# A helical minibinder against a PadR family regulator

The binder covered a surface made of tyrosine-bearing helices, neighbouring strands and a proline-containing loop, with charged side chains scattered among them. The target was a PadR family transcriptional regulator from the Rhizobium/Agrobacterium group.

Target sequence: MADSIQVQLRKGALDLCVLAVLSRGESYSYEIASTLVAAVGMGEGTIYPLMRRMQNDGLVATRLVESSSGPPRKYYRLTPLGQTVFEAHRSDWRSFATAVDTLLKDIG

Starting binder, a 66-residue miniprotein: SLRAQRAATKEQISDTVEDADFSWHRVKNAESRGEDSTGLRATLESYEARLRALRRRLRALDAALQ

Here is the predicted structure of the unmutated complex.
């Protein structure tokens, strides 16, 4: 079954949103998921595969932090490659969004 | 191989840590709302027990690779 246009647009923005959160500092999966639910309505279930893919692609690195009050926590941070990909993706998104807005405005 | 098993165990630890952390937050959220957390705490304990078992296995694999 083909994905709807809305689903495909959100999927295209998902990577950028995660990269944007991490561009502000390291974070862990629950915090990232909570931020994205609040900002763009993305469900918690979409985070695990995305974070694994980003780690496998070398865009993020992880470290485990022990906790006295709960289970250990896995933190993600952008690698230098991840920073580069974020900047390129953000630039491409801005150009695309501007082009689409221009087209839609002309239809009036 | 023992090296492949070690790598797989480390990956399982990494995944289980995230499962436990999500479960821990579900417990804390329920308790902050005054809701019953018995089932959620049982789930958290199952992930913590799995993490302990995986860490024991990793130590055994490290020793075997000496």
């Amino acid at each position: 079954m083909a994905d709807s246009i809305q689903v495909q647009l959100r999927k295209g923005a998902l990577d950028l949103c995660v990269l944007a959160v991490l561009s502000r500092g390291e974070s862990y999966s629950y915090e990232i998921a909570s931020t994205l639910v609040a900002a763009v309505g993305m469900g918690e279930g979409t985070i695990y595969p995305l974070m694994r893919r980003m780690q496998n692609d070398g865009l993020v690195a992880t470290r485990l932090v022990e906790s006295s009050s709960g289970p250990p926590r896995k933190y993600y941070r952008l690698t230098p490659l991840g920073q580069t990909v974020f900047e390129a993706h953000r630039s491409d998104w801005r150009s695309f969004a501007t082009a689409v807005d221009t087209l839609l405005k002309d239809i009036g | 191989s023992l090296r492949a098993q070690r790598a797989a165990t480390k990956e399982q630890i990494s995944d289980t840590v995230e499962d436990a952390d999500f479960s821990w937050h579900r417990v804390k959220n329920a308790e902050s709302r005054g809701e019953d957390s018995t089932g959620l705490r049982a789930t958290l304990e199952s992930y913590e027990a799995r993490l302990r078992a995986l860490r024991r296995r990793l130590r055994a694999l490290d020793a075997a690779l000496q």

The binder laid its first helix across this surface, while its second helix reached the target's Glu66 and Pro72. All structures here, and all gains, losses and ties, were estimated by computation rather than measured. Each step made mutations in the template, the best binder up to that point.

## The first helix and the target's loop

Step 1 combined Asp21Ser and Asn29Asp. Asp21 had formed a salt bridge with target Arg73, and Asn29 a hydrogen bond with target Tyr30. Predicted binding was about the same, and the template stayed. Asp29 kept the hydrogen bond, while Ser21 only grazed the target's Tyr28, Pro71 and Pro72. The Arg73 bridge appeared dispensable, perhaps because water competes well for exposed charges.

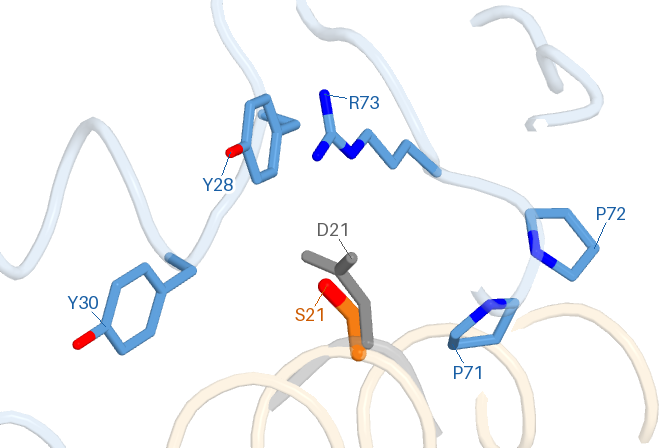
Asp21Ser near target Tyr28, Pro72 and Arg73, with the old side chain gray, the new one orange and target residues blue. Dashes in these pictures mark polar contacts in a single prediction; only those that persist from model to model count as bonds in the text.

Step 2 made Ser14Trp, Trp24Phe and Arg26Asn. Ser14 had hydrogen-bonded to target Lys74, and Arg26 had paired with target Glu44. Trp24 had lain on the target's Gly70 and Pro71, hydrogen-bonding to the backbone of Ser69. The variant was inferior by the score and was dropped. It could not be placed reliably on the target, so no contacts were available to explain the loss.

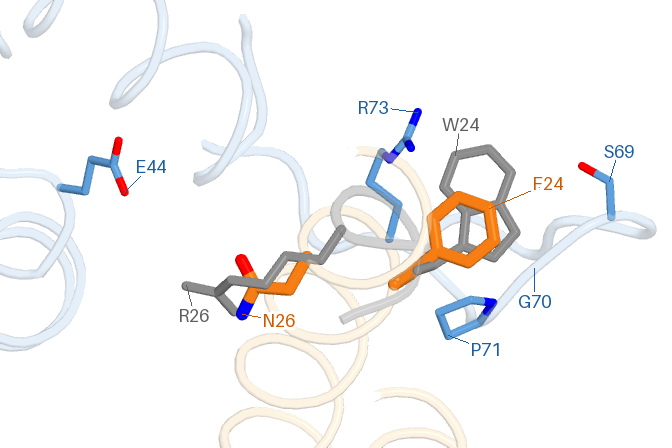
Trp24Phe and Arg26Asn with target Glu44, Ser69, Gly70 and Pro71.

Step 3 introduced Val17Ala and Glu18Ala. Val17 had rested on target Leu64, Pro72 and Arg73. Glu18 had hydrogen-bonded to the target's Ser29 and Tyr76, formed a salt bridge with Lys74 and packed against Tyr48. The variant was expected to bind about as well, leaving the template unchanged. Ala17 still reached target Leu64 and Pro72, but Ala18 lost the glutamate's polar side-chain links. Binder Asp15 picked up a salt bridge to target Lys74, which may have compensated.

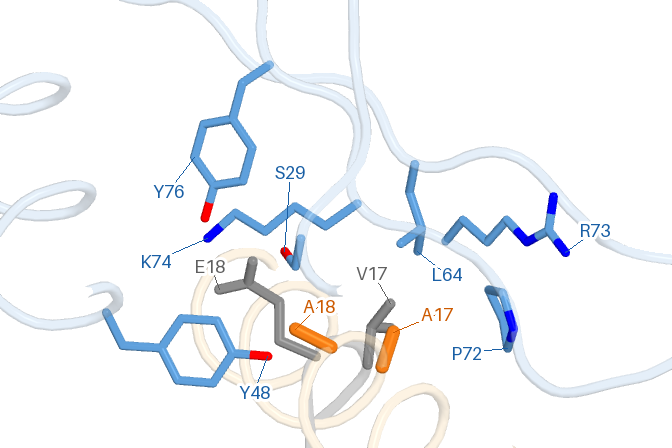
Glu18Ala and Val17Ala among target Ser29, Tyr48, Leu64, Pro72, Lys74 and Tyr76.

## The middle of the first helix

Step 4 brought together Glu18Asp, Asp19Tyr and Asp21Ser. Glu18 had linked target Ser29, Lys74 and Tyr76, Asp19 had hydrogen-bonded to target Tyr48, and Asp21 had paired with target Arg73. Predicted binding was far stronger, and this design became the template.

Asp18 made the same polar side-chain links with a shorter, less flexible arm. Tyr19 packed against target Glu44 and Tyr48, while Ser21 met target Tyr28 and hydrogen-bonded to the backbone of target Pro72. Binder His25 also gained a hydrogen bond to target Tyr28. The helix may have seated more snugly, though no single mutation could be credited.

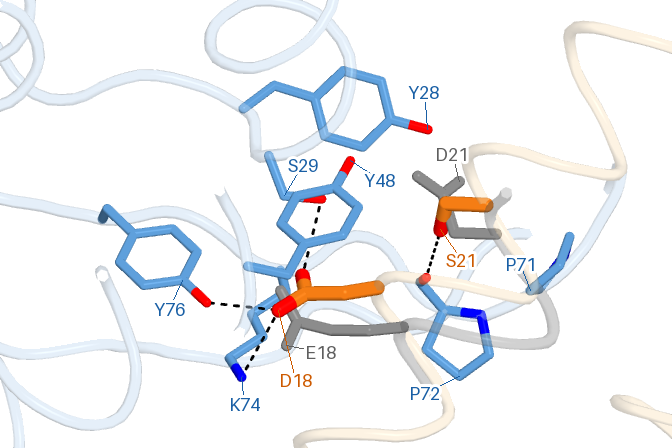
Glu18Asp and Asp21Ser with target Tyr28, Ser29, Pro72, Lys74 and Tyr76.

Step 5 paired Asp18Glu with Phe22His. Asp18 had held target Ser29, Lys74 and Tyr76, and Phe22 had packed against target Tyr30, Ala33 and Glu44. The variant was predicted to bind far worse and was discarded. Glu18 kept the polar links, and His22 hydrogen-bonded to target Glu44 and Tyr48. However, binder Tyr19 lost touch with target Glu44, and binder Ser21 with target Tyr28, suggesting a less snug fit.

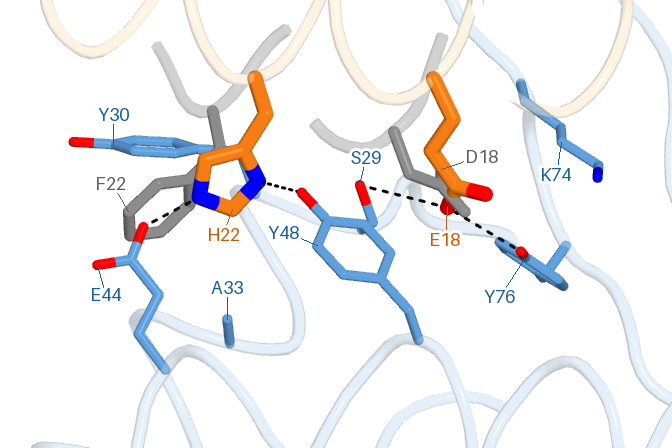
Asp18Glu and Phe22His with target Ser29, Tyr30, Glu44, Tyr48, Lys74 and Tyr76.

Step 6 combined Phe22His with Asp15Glu, replacing the ring on target Tyr30, Ala33 and Glu44 and the acid paired with target Arg52. The variant was level with the template by the score and was not adopted. His22 again hydrogen-bonded to target Glu44 and Tyr48, while Glu15 merely brushed target Arg52 and Lys74. Since histidine was tolerated here, the longer Glu18 became the likelier cause of the previous loss, although neither step isolated it.

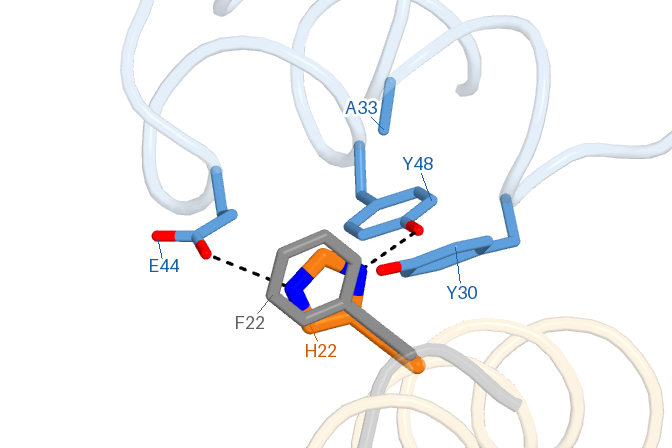
Phe22His beside target Tyr30, Ala33, Glu44 and Tyr48.

Step 7 made Val17Leu and Thr38Ala. Val17 had touched target Leu64 and Pro72, whereas Thr38, in the second helix, had no lasting contact. Predicted binding hardly moved, and the template stood. Leu17 met the same partners and Ala38 stayed clear, so extra bulk apparently found little more to cover.

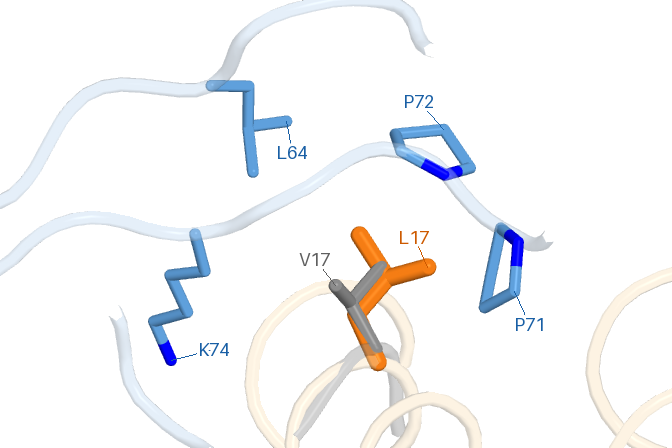
Val17Leu near target Leu64, Pro71, Pro72 and Lys74.

## The aromatic contacts and their neighbours

Step 8 exchanged rings through Tyr19Trp and Trp24Phe. Tyr19 had packed against target Glu44 and Tyr48, and Trp24 against the target's loop from Ser69 to Pro71. The variant was expected to be a much weaker binder and was set aside. Trp19 kept only target Tyr48, while Phe24 touched the same loop residues as before. Phenylalanine offers less surface than tryptophan and no ring NH, which may have mattered, but either mutation could have been responsible.

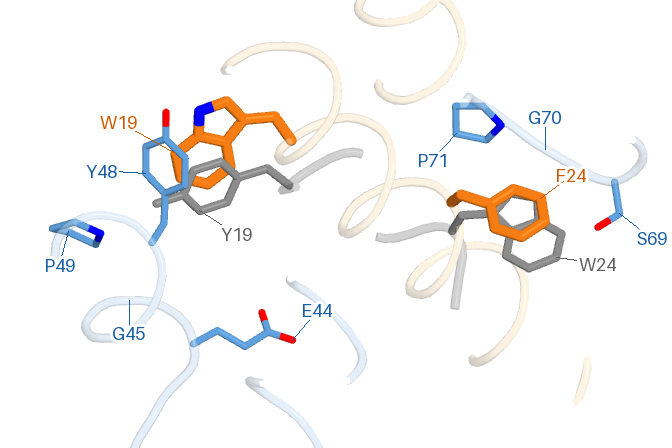
Trp24Phe and Tyr19Trp with target Glu44, Tyr48, Ser69, Gly70 and Pro71.

Step 9 combined Phe22His, Trp24Ile and His25Val. Phe22 had covered target Tyr30, Ala33 and Glu44, and Trp24 the loop. His25 had packed against target Tyr28 and Tyr30 and hydrogen-bonded to the former. The result was far inferior by the score and was rejected. No dependable binding mode emerged. Given that His22 had been tolerated once, losing the rings at 24 and 25 was the more plausible cause.

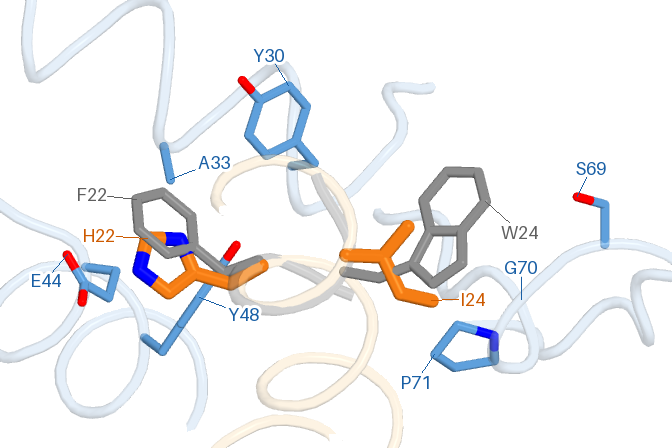
Phe22His and Trp24Ile, laid onto the earlier design's pose, with target Tyr30, Glu44, Tyr48 and Pro71.

Step 10 introduced Glu11Asp and His25Phe. Glu11 had formed a salt bridge with target Arg52, and His25 had sat against target Tyr28 and Tyr30. Predicted binding was much weaker, so the template remained. Asp11 made no persistent contact. Phe25 packed against both tyrosines and target Arg73 but could not hydrogen-bond to Tyr28, and binder Ser21 lost its hold on target Tyr28 and Pro72. A larger, nonpolar ring may have disturbed this corner.

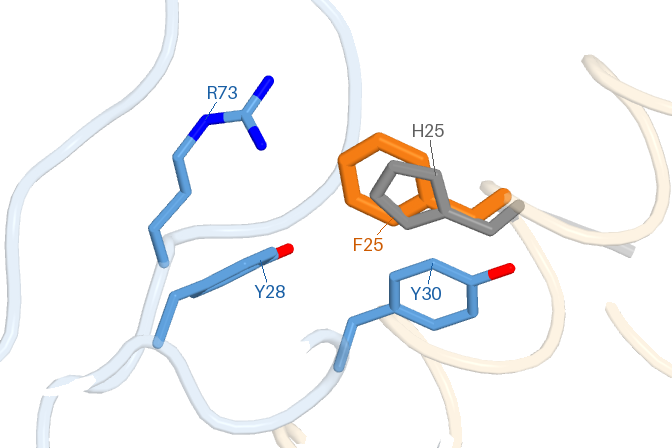
His25Phe against target Tyr28, Tyr30 and Arg73.

Step 11 made Val17Ala, Ser21Thr and His25Thr. Val17 had touched target Leu64 and Pro72, Ser21 target Tyr28 and the Pro72 backbone, and His25 target Tyr28 and Tyr30. This variant was predicted to bind much worse and was not kept. Thr21 preserved the serine's contacts, but Ala17 retained only target Pro72 and Thr25 only target Tyr30. Binder Asp18 also lost its bridge to target Lys74. Threonine was probably too short to do the histidine's job, though the blame could be shared.

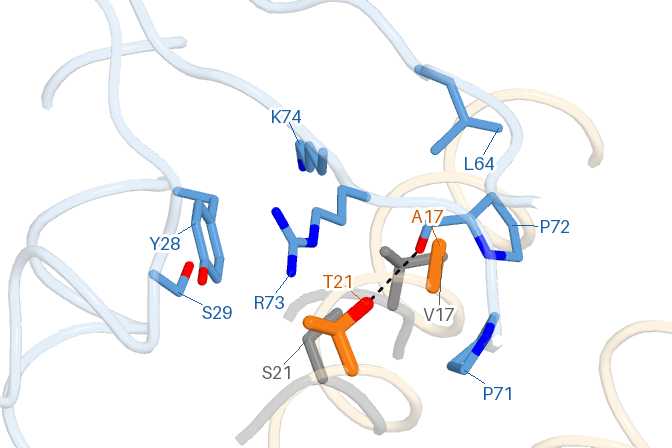
Ser21Thr and Val17Ala with target Tyr28, Leu64, Pro72 and Lys74.

Step 12 brought in Asp15Glu, Tyr19Glu and Phe22Ile. Asp15 had paired with target Arg52, while Tyr19 and Phe22 together had covered target Tyr30, Ala33, Glu44 and Tyr48. By the score the variant was far inferior, and it was dropped. Glu15 kept the salt bridge, but Glu19 had no stable partner and Ile22 reached only target Tyr48. Removing both rings probably uncovered the patch, and an acid near target Glu44 may have added repulsion.

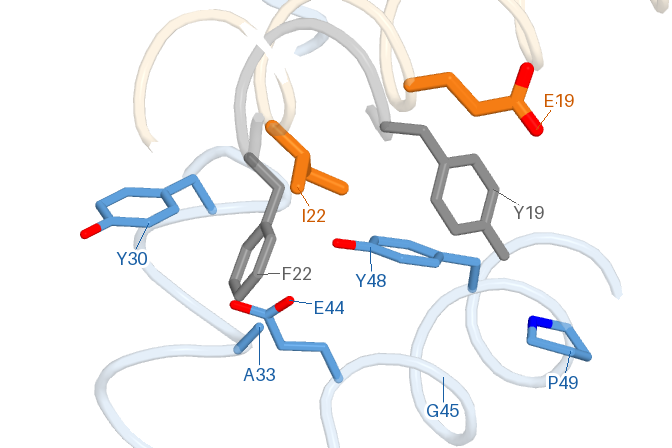
Phe22Ile and Tyr19Glu with target Tyr30, Ala33, Glu44 and Tyr48.

Step 13 made Ser21Ile and His25Ile. Both old residues had touched target Tyr28, with Ser21 hydrogen-bonding to the target's Pro72 backbone and His25 to Tyr28 itself. A far weaker binder was expected of this variant, and the template was retained. The complex could not be modelled with confidence. Isoleucine can make neither side-chain hydrogen bond, which offered a possible explanation.

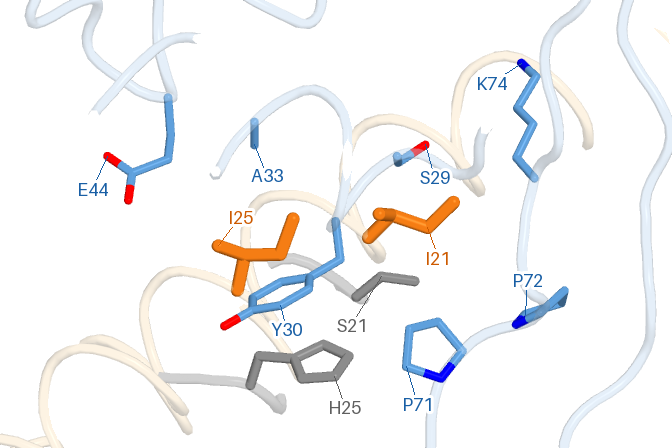
Ser21Ile and His25Ile near target Ser29, Tyr30, Pro71 and Pro72.

Step 14 combined Asp18Leu, Tyr19Phe and Phe22Trp. Asp18 had linked target Ser29, Lys74 and Tyr76, and the rings had lain on target Tyr30, Ala33, Glu44 and Tyr48. Predicted binding was weaker, and the mutations were left behind. Phe19 kept the tyrosine's contacts, while Trp22 added target Ser34 and a hydrogen bond to target Glu44. Leu18 packed but made no polar links. Alanine had been tolerated there in the starting design, so the cost may have come from bulk among polar groups, or from giving up the aspartate's particular fit.

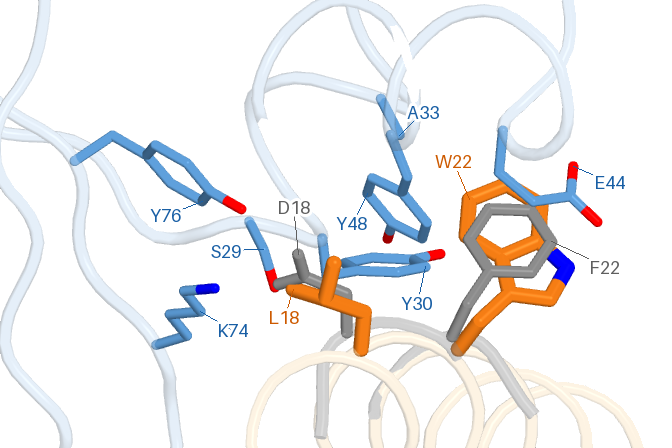
Phe22Trp and Asp18Leu with target Ser29, Tyr30, Glu44, Lys74 and Tyr76.

## The charged rim and the centre

Step 15 paired Phe22Asn with Arg55Lys. Phe22 had packed against target Tyr30, Ala33 and Glu44, and Arg55, in the second helix, had bridged to target Glu66. The variant was predicted to bind far worse and was discarded. Asn22 met only target Tyr48, through packing and a hydrogen bond, and Lys55 found no regular partner. The Glu66 bridge had vanished without evident cost in step 7, which pointed tentatively to the missing ring at 22.

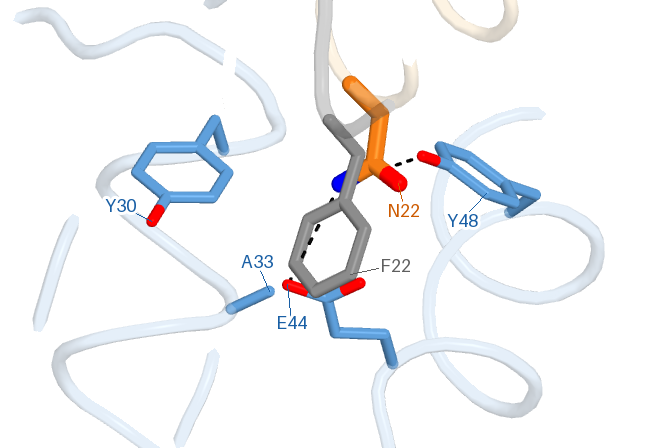
Phe22Asn beside target Tyr30, Ala33, Glu44 and Tyr48.

Step 16 made Glu11Gln and Val17Ala. Glu11 had formed a salt bridge with target Arg52, and Val17 had rested on target Leu64 and Pro72. The variant was superior by the score and became the template. Gln11 packed against target Arg52 without the charge pairing, and Ala17 only skimmed its old partners. These contacts did not explain the gain. Alanine favors helices more than valine does, but the two mutations were not separated.

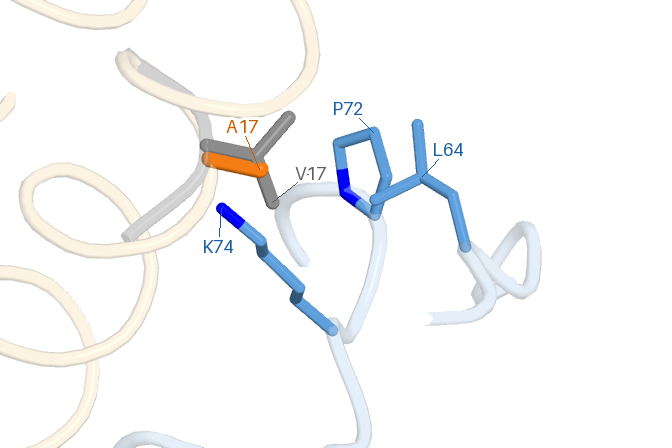
Val17Ala near target Leu64, Pro72 and Lys74.

Step 17 combined Asp15Ala, Asp18Leu and His25Val. Asp15 had paired with target Arg52, Asp18 had held target Ser29, Lys74 and Tyr76, and His25 had engaged target Tyr28 and Tyr30. Predicted binding was far weaker, and the template stayed. No trustworthy arrangement of the complex was found, perhaps because polar anchors had been removed all along the helix.

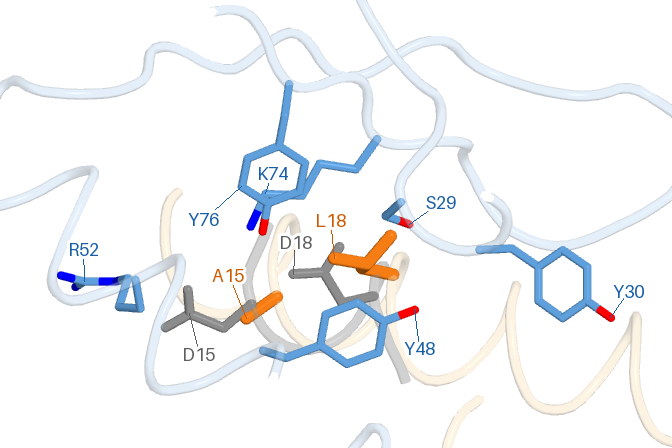
Asp18Leu and Asp15Ala, laid onto the earlier design's pose, with target Ser29, Arg52, Lys74 and Tyr76.

## The interface as a whole

The best design came from step 16 and carried Glu11Gln, Val17Ala, Glu18Asp, Asp19Tyr and Asp21Ser. Its interface was modelled with confidence, and it was expected to be a far stronger binder than the starting design.

Final binder: SLRAQRAATKQQISDTADYASFSWHRVKNAESRGEDSTGLRATLESYEARLRALRRRLRALDAALQ

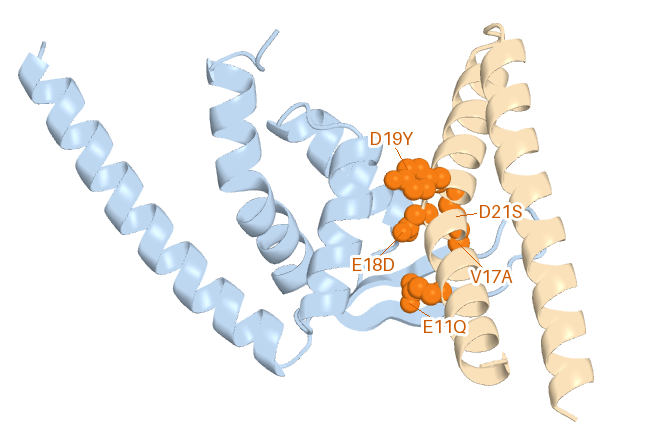
The final complex, with the target pale blue, the binder pale orange and side chains that differ from the start as orange spheres.

Because mutations always came in groups, each positional preference remained an inference. The predictions favored an interface carried by binder positions 18, 19, 21, 22, 24 and 25. At 18 they favored a short acid meeting target Ser29, Lys74 and Tyr76, and at 21 a serine reaching the target's Pro72 backbone. Rings suited the rest: tyrosine at 19 against target Tyr48, phenylalanine or possibly histidine at 22 against target Tyr30, tryptophan at 24 on the target's Ser69 to Pro71 loop, and histidine at 25 hydrogen-bonding to target Tyr28.

The margins looked more forgiving. Binder position 17 accepted alanine, valine or leucine, and glutamine at 11 with aspartate at 15 served for target Arg52. The predictions argued against lengthening Asp18 or making it leucine, removing the ring at 22, and replacing Trp24 or His25, since every variant that did so was predicted to bind worse.